User: The target is the UPF0342 protein LBA1592.

Target sequence: MINIYDSANKLAEDLTQTDQYKALADAVKVVQEDAESAALFKKMDELQTKIMQSQQTGQPLSEEDQQAYKDLNDQVQNNKQIVSLLQTEQSLYELLNDIQKTYSKPINDLYEDLRK

Starting minibinder sequence: SIEEEIMEELSPKVAKAEEAIAEAEAAYEASGGDPKIAARIDELKSILFLLLLFFRQAYRLYEYNNQ

A model of the two together, with the target as the first chain:
């Protein structure tokens, strides 16, 4: 009997062994261990949350938050630890996207003739 | 989703910016520290940062919509 969740758990374990996951884990640790970088990351994350909420609700960002985001860009852009974290996040997404395409292929193949 | 499409559009641009930075950094070293190449590297790093920031924003919105 196939248990698909055993396969998913094995994938999660194997994911932690990839270079992409390890690079992100290291980048997160570096930011956590530097108080200035951790504070900047938190501020960036909070403002990104407000932007997300603004897009979801249709309520525009306040002028104060818009200015805070512009001011933050210069600080974060010059923080090598945060920029490295952002790069590792994007690289891990590429891996996750490749994995998603792999497990989606047999599902997409079912529809091949029907969609022609 | 729109967010997935944004991330897929941004990914090759991130890769292109990273390649351009690597090429410029090699040229900077070969030139012995040409300040025009240093200025170009700074421009490319600013572009890379904005691409990564927009990517992260799209990814967080994608996760929020799928919770």
């Amino acid at each position: 009997m196939i248990n698909i969740y055993d396969s998913a758990n094995k994938l999660a374990e194997d994911l932690t062994q990839t270079d992409q996951y390890k690079a992100l884990a290291d980048a997160v640790k570096v930011v956590q261990e530097d108080a200035e970088s951790a504070a900047l990351f938190k501020k960036m994350d909070e403002l990104q949350t407000k932007i997300m909420q603004s897009q979801q609700t249709g309520q525009p960002l306040s002028e104060e938050d818009q200015q805070a985001y512009k001011d933050l860009n210069d600080q974060v852009q010059n923080n090598k630890q945060i920029v490295s974290l952002l790069q590792t996040e994007q690289s891990l997404y590429e891996l996750l996207n490749d994995i998603q395409k792999t497990y989606s292929k047999p599902i997409n193949d079912l529809y091949e003739d029907l969609r022609k | 989703s729109i967010e997935e499409e944004i991330m897929e559009e941004l990914s090759p641009k991130v890769a292109k910016a990273e390649e351009a930075i690597a090429e410029a950094e090699a040229a900077y070293e070969a030139s012995g520290g040409d300040p025009k190449i240093a200025a170009r590297i700074d421009e490319l790093k600013s572009i890379l940062f904005l691409l990564l920031l927009f990517f992260r924003q799209a990814y967080r919105l994608y996760e929020y919509n799928n919770q």

Reply: All structures and effects described here are computed predictions, not measurements.

User: The first trial gives the binder tyrosine in place of Phe55 and isoleucine in place of Tyr64. What happens?

Reply: Phe55 rests against the target's Gln90 and Tyr93, and Tyr64 against its Met52 and Gln56. Predicted binding is about the same, so the starting design remains the baseline. Tyr55 keeps the ring contacts and adds a hydrogen bond to target Asn97, while Ile64 retains only Met52. Gains and losses may offset each other.

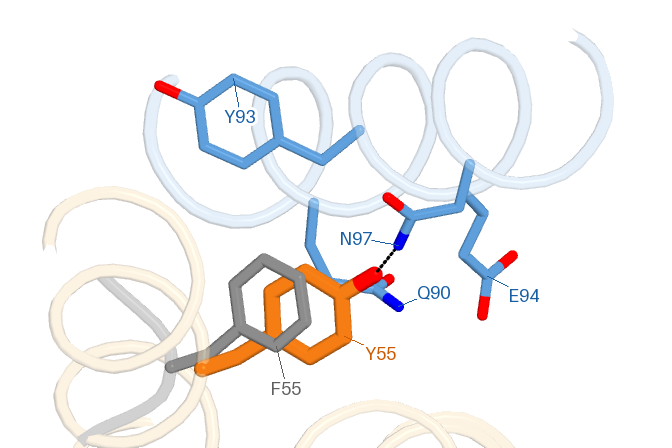
Tyrosine (orange) in place of binder Phe55 (gray), with target Gln90, Tyr93, Glu94 and Asn97 (blue). Dashes in these pictures mark polar contacts in a single prediction; a bond that most other predictions lack is treated as absent in the text.

User: What about asparagine in place of Glu18?

Reply: Glu18, on the binder's first helix, hydrogen bonds to target Gln87. The mutation leaves predicted stability essentially unchanged. Asn18 makes that bond too, suggesting that it needs no negative charge.

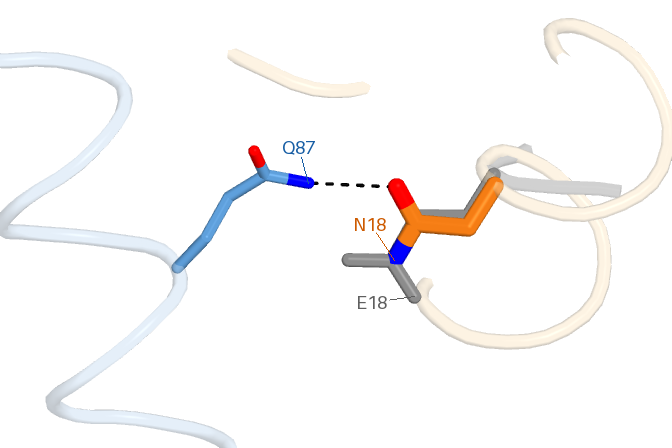
Asparagine in place of Glu18, beside target Gln87.

User: And asparagine in place of Arg56, with serine in place of Leu61?

Reply: Both lie on the binder's second helix. Arg56 touches target Phe41, Met44, Gln48 and Leu86 and forms salt bridges with Asp45 and Glu89; Leu61 meets target Met52 and Gln56. This variant is predicted to bind more weakly. Asn56 hydrogen bonds to target Gln48 and Glu89, and Ser61 still touches Met52. Losing arginine's charge and long reach is the likely cost, though neither mutation is isolated here.

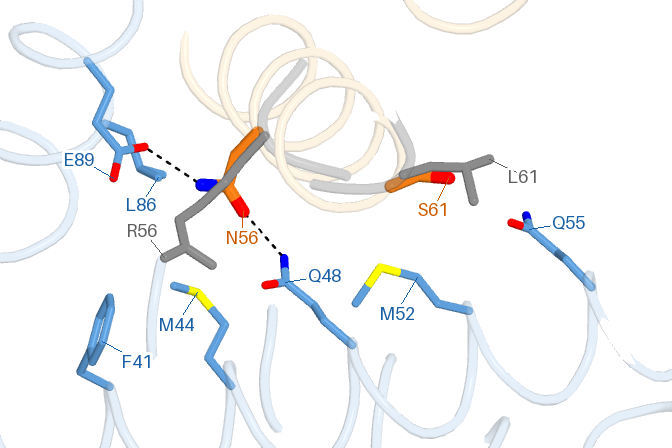
Asparagine and serine in place of Arg56 and Leu61, with target Phe41, Met44, Gln48, Met52 and Glu89.

User: What does alanine in place of Phe49 do?

Reply: Phe49, on the second helix, lies against target Asn73, Val76, Gln77 and Leu86. The mutation is predicted to stabilize the complex greatly and joins the baseline. Ala49 still touches Val76 and Gln77, and backbone hydrogen bonds appear between binder Asp42 and target Gln77, and between binder Leu50 and target Asn73. Removing the bulky ring probably lets the helix settle closer to the target.

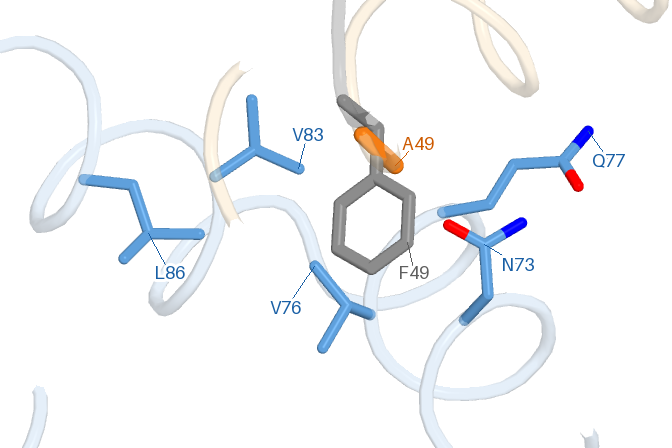
Alanine in place of Phe49, with target Asn73, Val76, Gln77 and Leu86.

User: Next is arginine in place of Leu52, with tyrosine in place of Leu61.

Reply: Leu52 contacts target Leu86 and Gln87, and Leu61 target Met52. The pair is predicted to destabilize the complex substantially. The new side chains keep those partners, but binder Glu18 loses its bond to Gln87, and binder Ala49 parts from target Val76. A charge beside nonpolar Leu86 may be unfavorable, although the tyrosine could contribute.

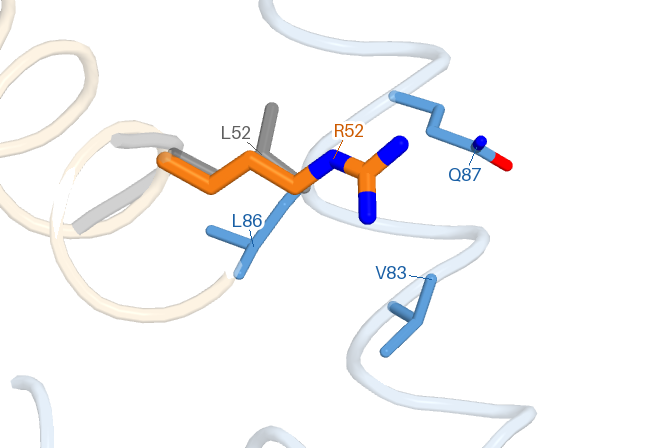
Arginine in place of Leu52, near target Val83, Leu86 and Gln87.

User: How about asparagine in place of Ser46 and lysine in place of Arg60?

Reply: Ser46 only grazes target Asn73 and Gln77. Arg60 forms a salt bridge with target Asp45 and hydrogen bonds to its backbone and to target Thr49. Modelled binding holds steady, and neither mutation is kept. Asn46 bonds to Gln77, while Lys60 preserves the salt bridge, plausibly the main job of this position.

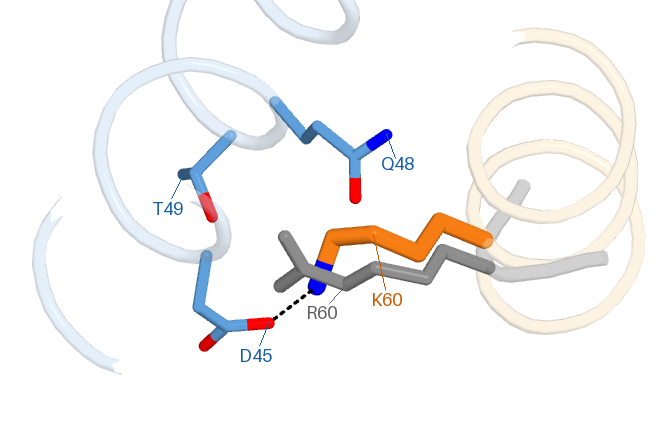
Lysine in place of Arg60, with target Asp45, Gln48 and Thr49.

User: What if serine in place of Leu61 comes alone?

Reply: Leu61 leans on target Met52. The design is predicted to bind about as tightly as the baseline. Ser61 hardly reaches the target, so this contact seems dispensable, which points to the loss of binder Arg56 as the cost in the third trial.

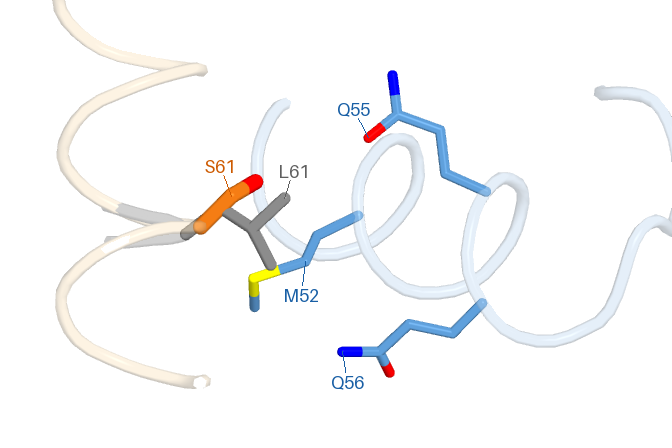
Serine in place of Leu61, near target Met52, Gln55 and Gln56.

User: And asparagine in place of both Ala49 and Phe55?

Reply: Ala49 sits against target Val76 and Gln77, and Phe55 against target Gln90 and Tyr93. Together the mutations are predicted to make the design bind far more weakly. Asn49 touches only Val76, Asn55 bonds to Gln90 but leaves Tyr93, and binder Ser11, Glu18 and Asp42 lose their hydrogen bonds to the target. A polar group beside valine, the missing ring, or both could be responsible.

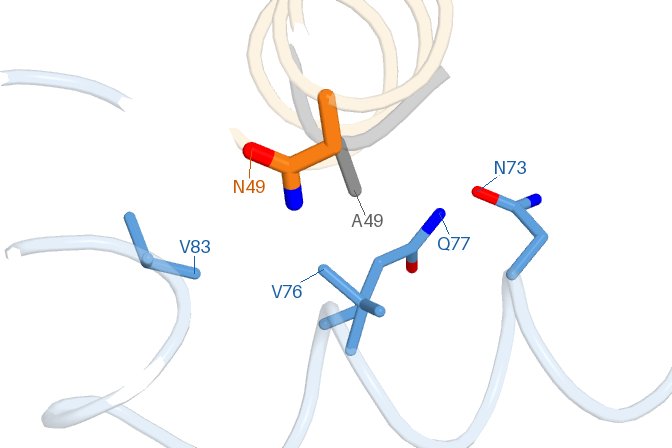
Asparagine in place of Ala49, with target Asn73, Val76, Gln77 and Val83.

User: What follows from alanine in place of Lys45?

Reply: Lys45 just brushes target Gln77. Computed stability scarcely moves. Ala45 rests against the same glutamine, so the long, charged side chain appears unnecessary.

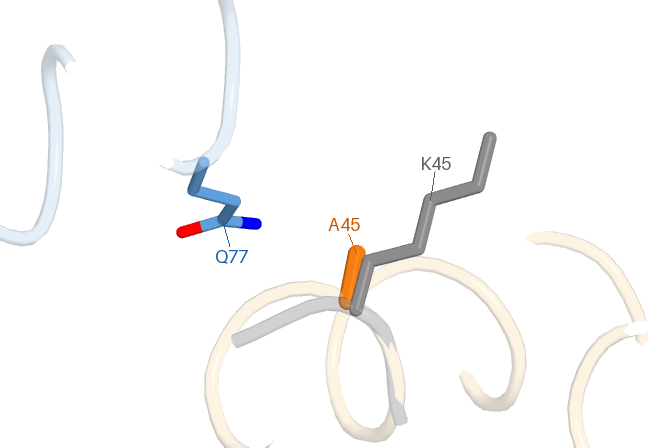
Alanine in place of Lys45, beside target Gln77.

User: Now isoleucine in place of Val14, with phenylalanine in place of Leu50?

Reply: Val14, on the first helix, touches target Gln90, and Leu50 has a backbone hydrogen bond with target Asn73. This design is predicted to bind more tightly, and both mutations enter the baseline. Those contacts persist, while binder Lys45 settles against target Gln77 and binder Ser46 gains a backbone bond with Asn73. The larger nonpolar side chains may adjust how the helices sit, but neither can be credited alone.

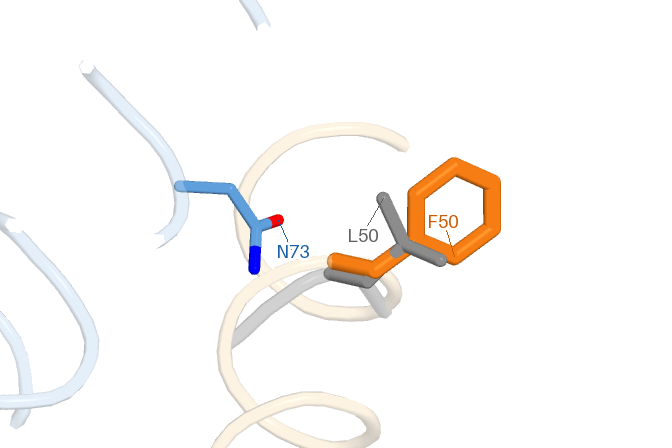
Phenylalanine in place of Leu50, beside target Asn73.

User: How does lysine in place of Arg60 fare by itself?

Reply: Arg60 engages target Asp45 and Thr49. No appreciable change in binding is predicted. Lys60 gives up the hydrogen bonds but pairs with Asp45 and touches target Gln48, again suggesting that a positive charge suffices.

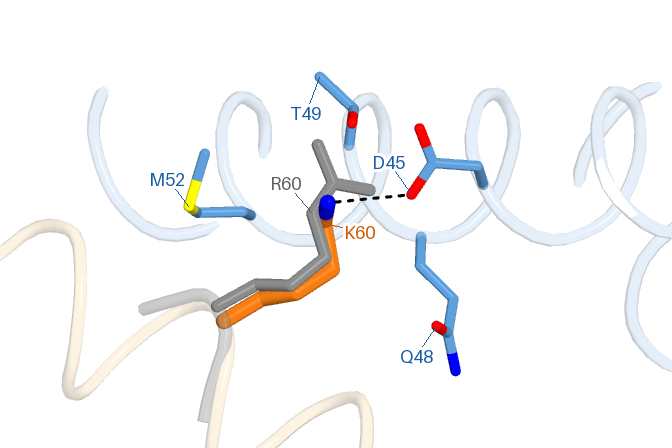
Lysine in place of Arg60, among target Asp45, Gln48, Thr49 and Met52.

User: What about arginine in place of Lys45 and valine in place of Gln57?

Reply: Lys45 meets target Gln77; Gln57 touches target Gln48 and Ile51 and bonds to the backbone of Gln48. The complex is predicted to be about equally stable, so the baseline stands. Arg45 comes near the like charge of target Lys80, and Val57 merely touches Gln48. The contacts don't explain why these apparent drawbacks are tolerated.

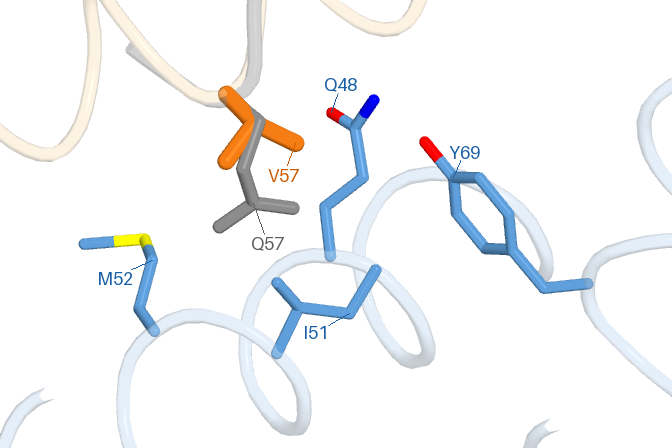
Valine in place of Gln57, with target Gln48, Ile51, Met52 and Tyr69.

User: And tyrosine in place of Leu52, with leucine in place of Arg60?

Reply: Leu52 lies against target Leu86 and Gln87, while Arg60 bonds to target Asp45 and Thr49. These mutations are predicted to destabilize the complex. Tyr52 also reaches target Val83, but binder Glu18 loses its bond to Gln87. Leu60 touches target Gln48 and cannot form a salt bridge. Either crowding by the ring or the missing charge might account for the result.

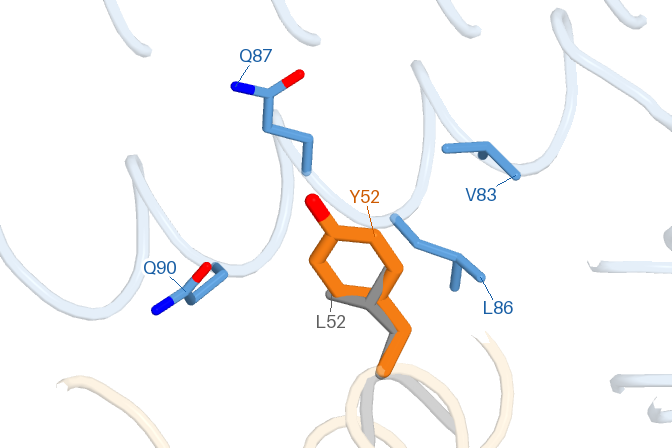
Tyrosine in place of Leu52, with target Val83, Leu86, Gln87 and Gln90.

User: What happens with glutamine in place of Glu18 and histidine in place of Arg60?

Reply: Glu18 bonds to target Gln87, and Arg60 to target Asp45 and Thr49. The variant is predicted to bind much more weakly. Gln18 makes only glancing contact, and His60 touches target Gln48 with no salt bridge. Histidine, shorter and mostly uncharged, is probably a poor partner for Asp45, though its share of the effect is unknown.

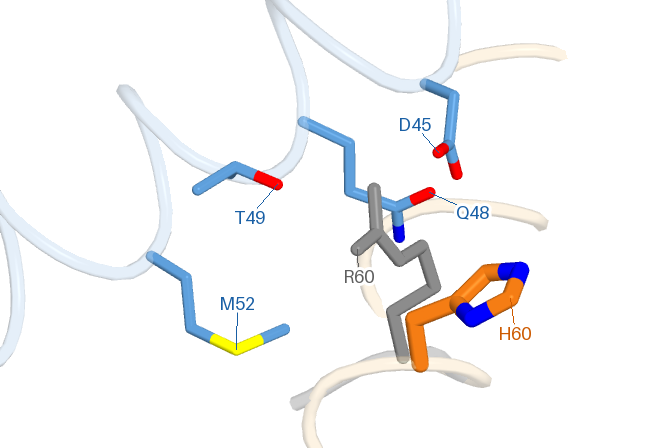
Histidine in place of Arg60, with target Asp45, Gln48, Thr49 and Met52.

User: How about threonine in place of Leu61?

Reply: Leu61 contacts target Met52. Expected binding stays level with the baseline. Thr61 only skims target Met52 and Gln55, so, as with serine, a small polar residue seems acceptable here.

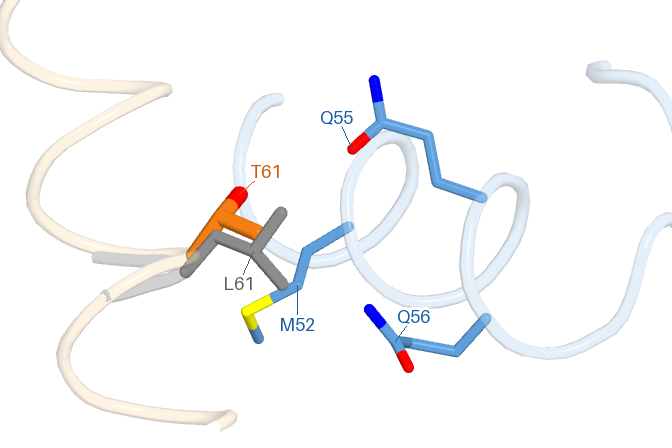
Threonine in place of Leu61, near target Met52, Gln55 and Gln56.

User: Suppose threonine in place of Leu61 comes with tyrosine in place of Phe50?

Reply: Leu61 touches target Met52, and Phe50 has the backbone bond with target Asn73. The pair is predicted neither to stabilize nor to destabilize the complex noticeably. Thr61 again makes little contact, and Tyr50 keeps the bond, which presumably is indifferent to a hydroxyl on the ring.

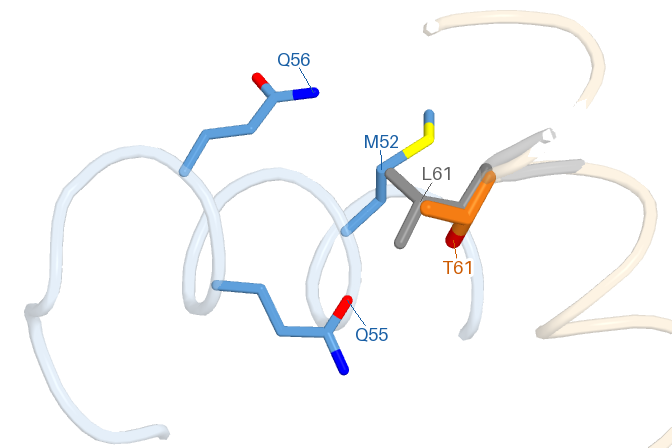
Threonine in place of Leu61, with target Met52, Gln55 and Gln56.

User: What does asparagine in place of Asp42 do?

Reply: Asp42 shares a backbone hydrogen bond with target Gln77. Predicted affinity is much the same. Asn42 keeps it and also bonds through its side chain, which may gain little because water competes for such polar groups.

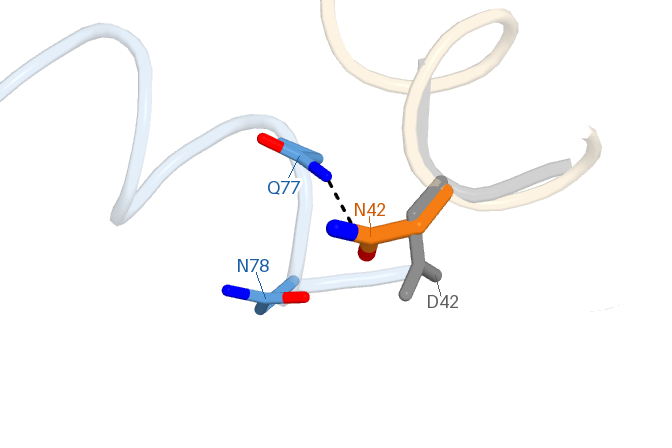
Asparagine in place of Asp42, beside target Gln77 and Asn78.

User: And glutamine in place of Lys45, with lysine in place of Arg60?

Reply: Lys45 rests on target Gln77, and Arg60 holds target Asp45 and Thr49. The design is predicted to bind comparably, and neither mutation is carried forward. Gln45 maintains the contact and Lys60 the salt bridge, which likely explains the tolerance.

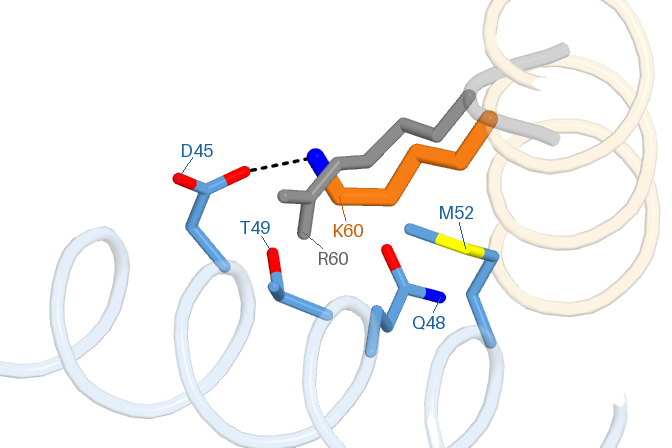
Lysine in place of Arg60, near target Asp45, Gln48, Thr49 and Met52.

User: Which design is best overall, and what does this target want?

Reply: The best carries isoleucine in place of Val14, alanine in place of Phe49 and phenylalanine in place of Leu50. It is predicted to bind far more tightly than the start, with a confidently modelled interface.

Its sequence: SIEEEIMEELSPKIAKAEEAIAEAEAAYEASGGDPKIAARIDELKSILAFLLLFFRQAYRLYEYNNQ

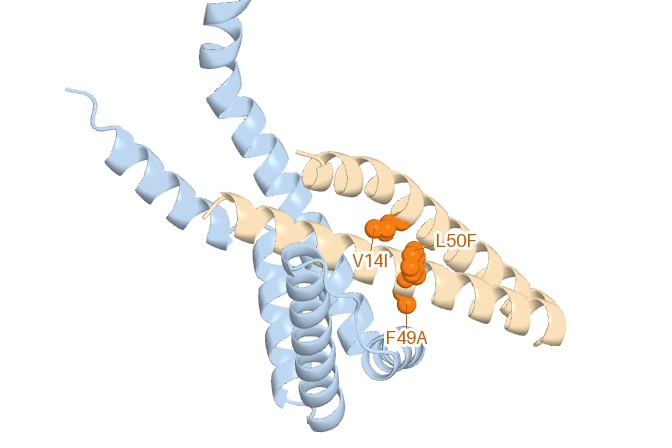
The final complex, with the target pale blue, the binder pale orange and the mutated side chains as orange spheres.

The predictions favor a second helix that lies close to target Asn73, Val76 and Gln77, most clearly through a small alanine at binder position 49. Isoleucine at 14 and phenylalanine at 50 help as a pair. Positive charges suit the target's Asp45 and Glu89: arginine at binder position 56, and arginine or lysine at 60. Combined mutations also suggest keeping leucine at 52 against target Leu86, an aromatic ring at 55 against target Tyr93, and a hydrogen bond from 18 to target Gln87.

Binder positions 45, 57 and 64 accept the substitutions tried, and 61 accepts small polar residues. The predictions disfavor a bulky ring at 49 and, less certainly because the mutations come in pairs, arginine or tyrosine at 52, asparagine at 49 or 55, and loss of positive charge at 56 or 60.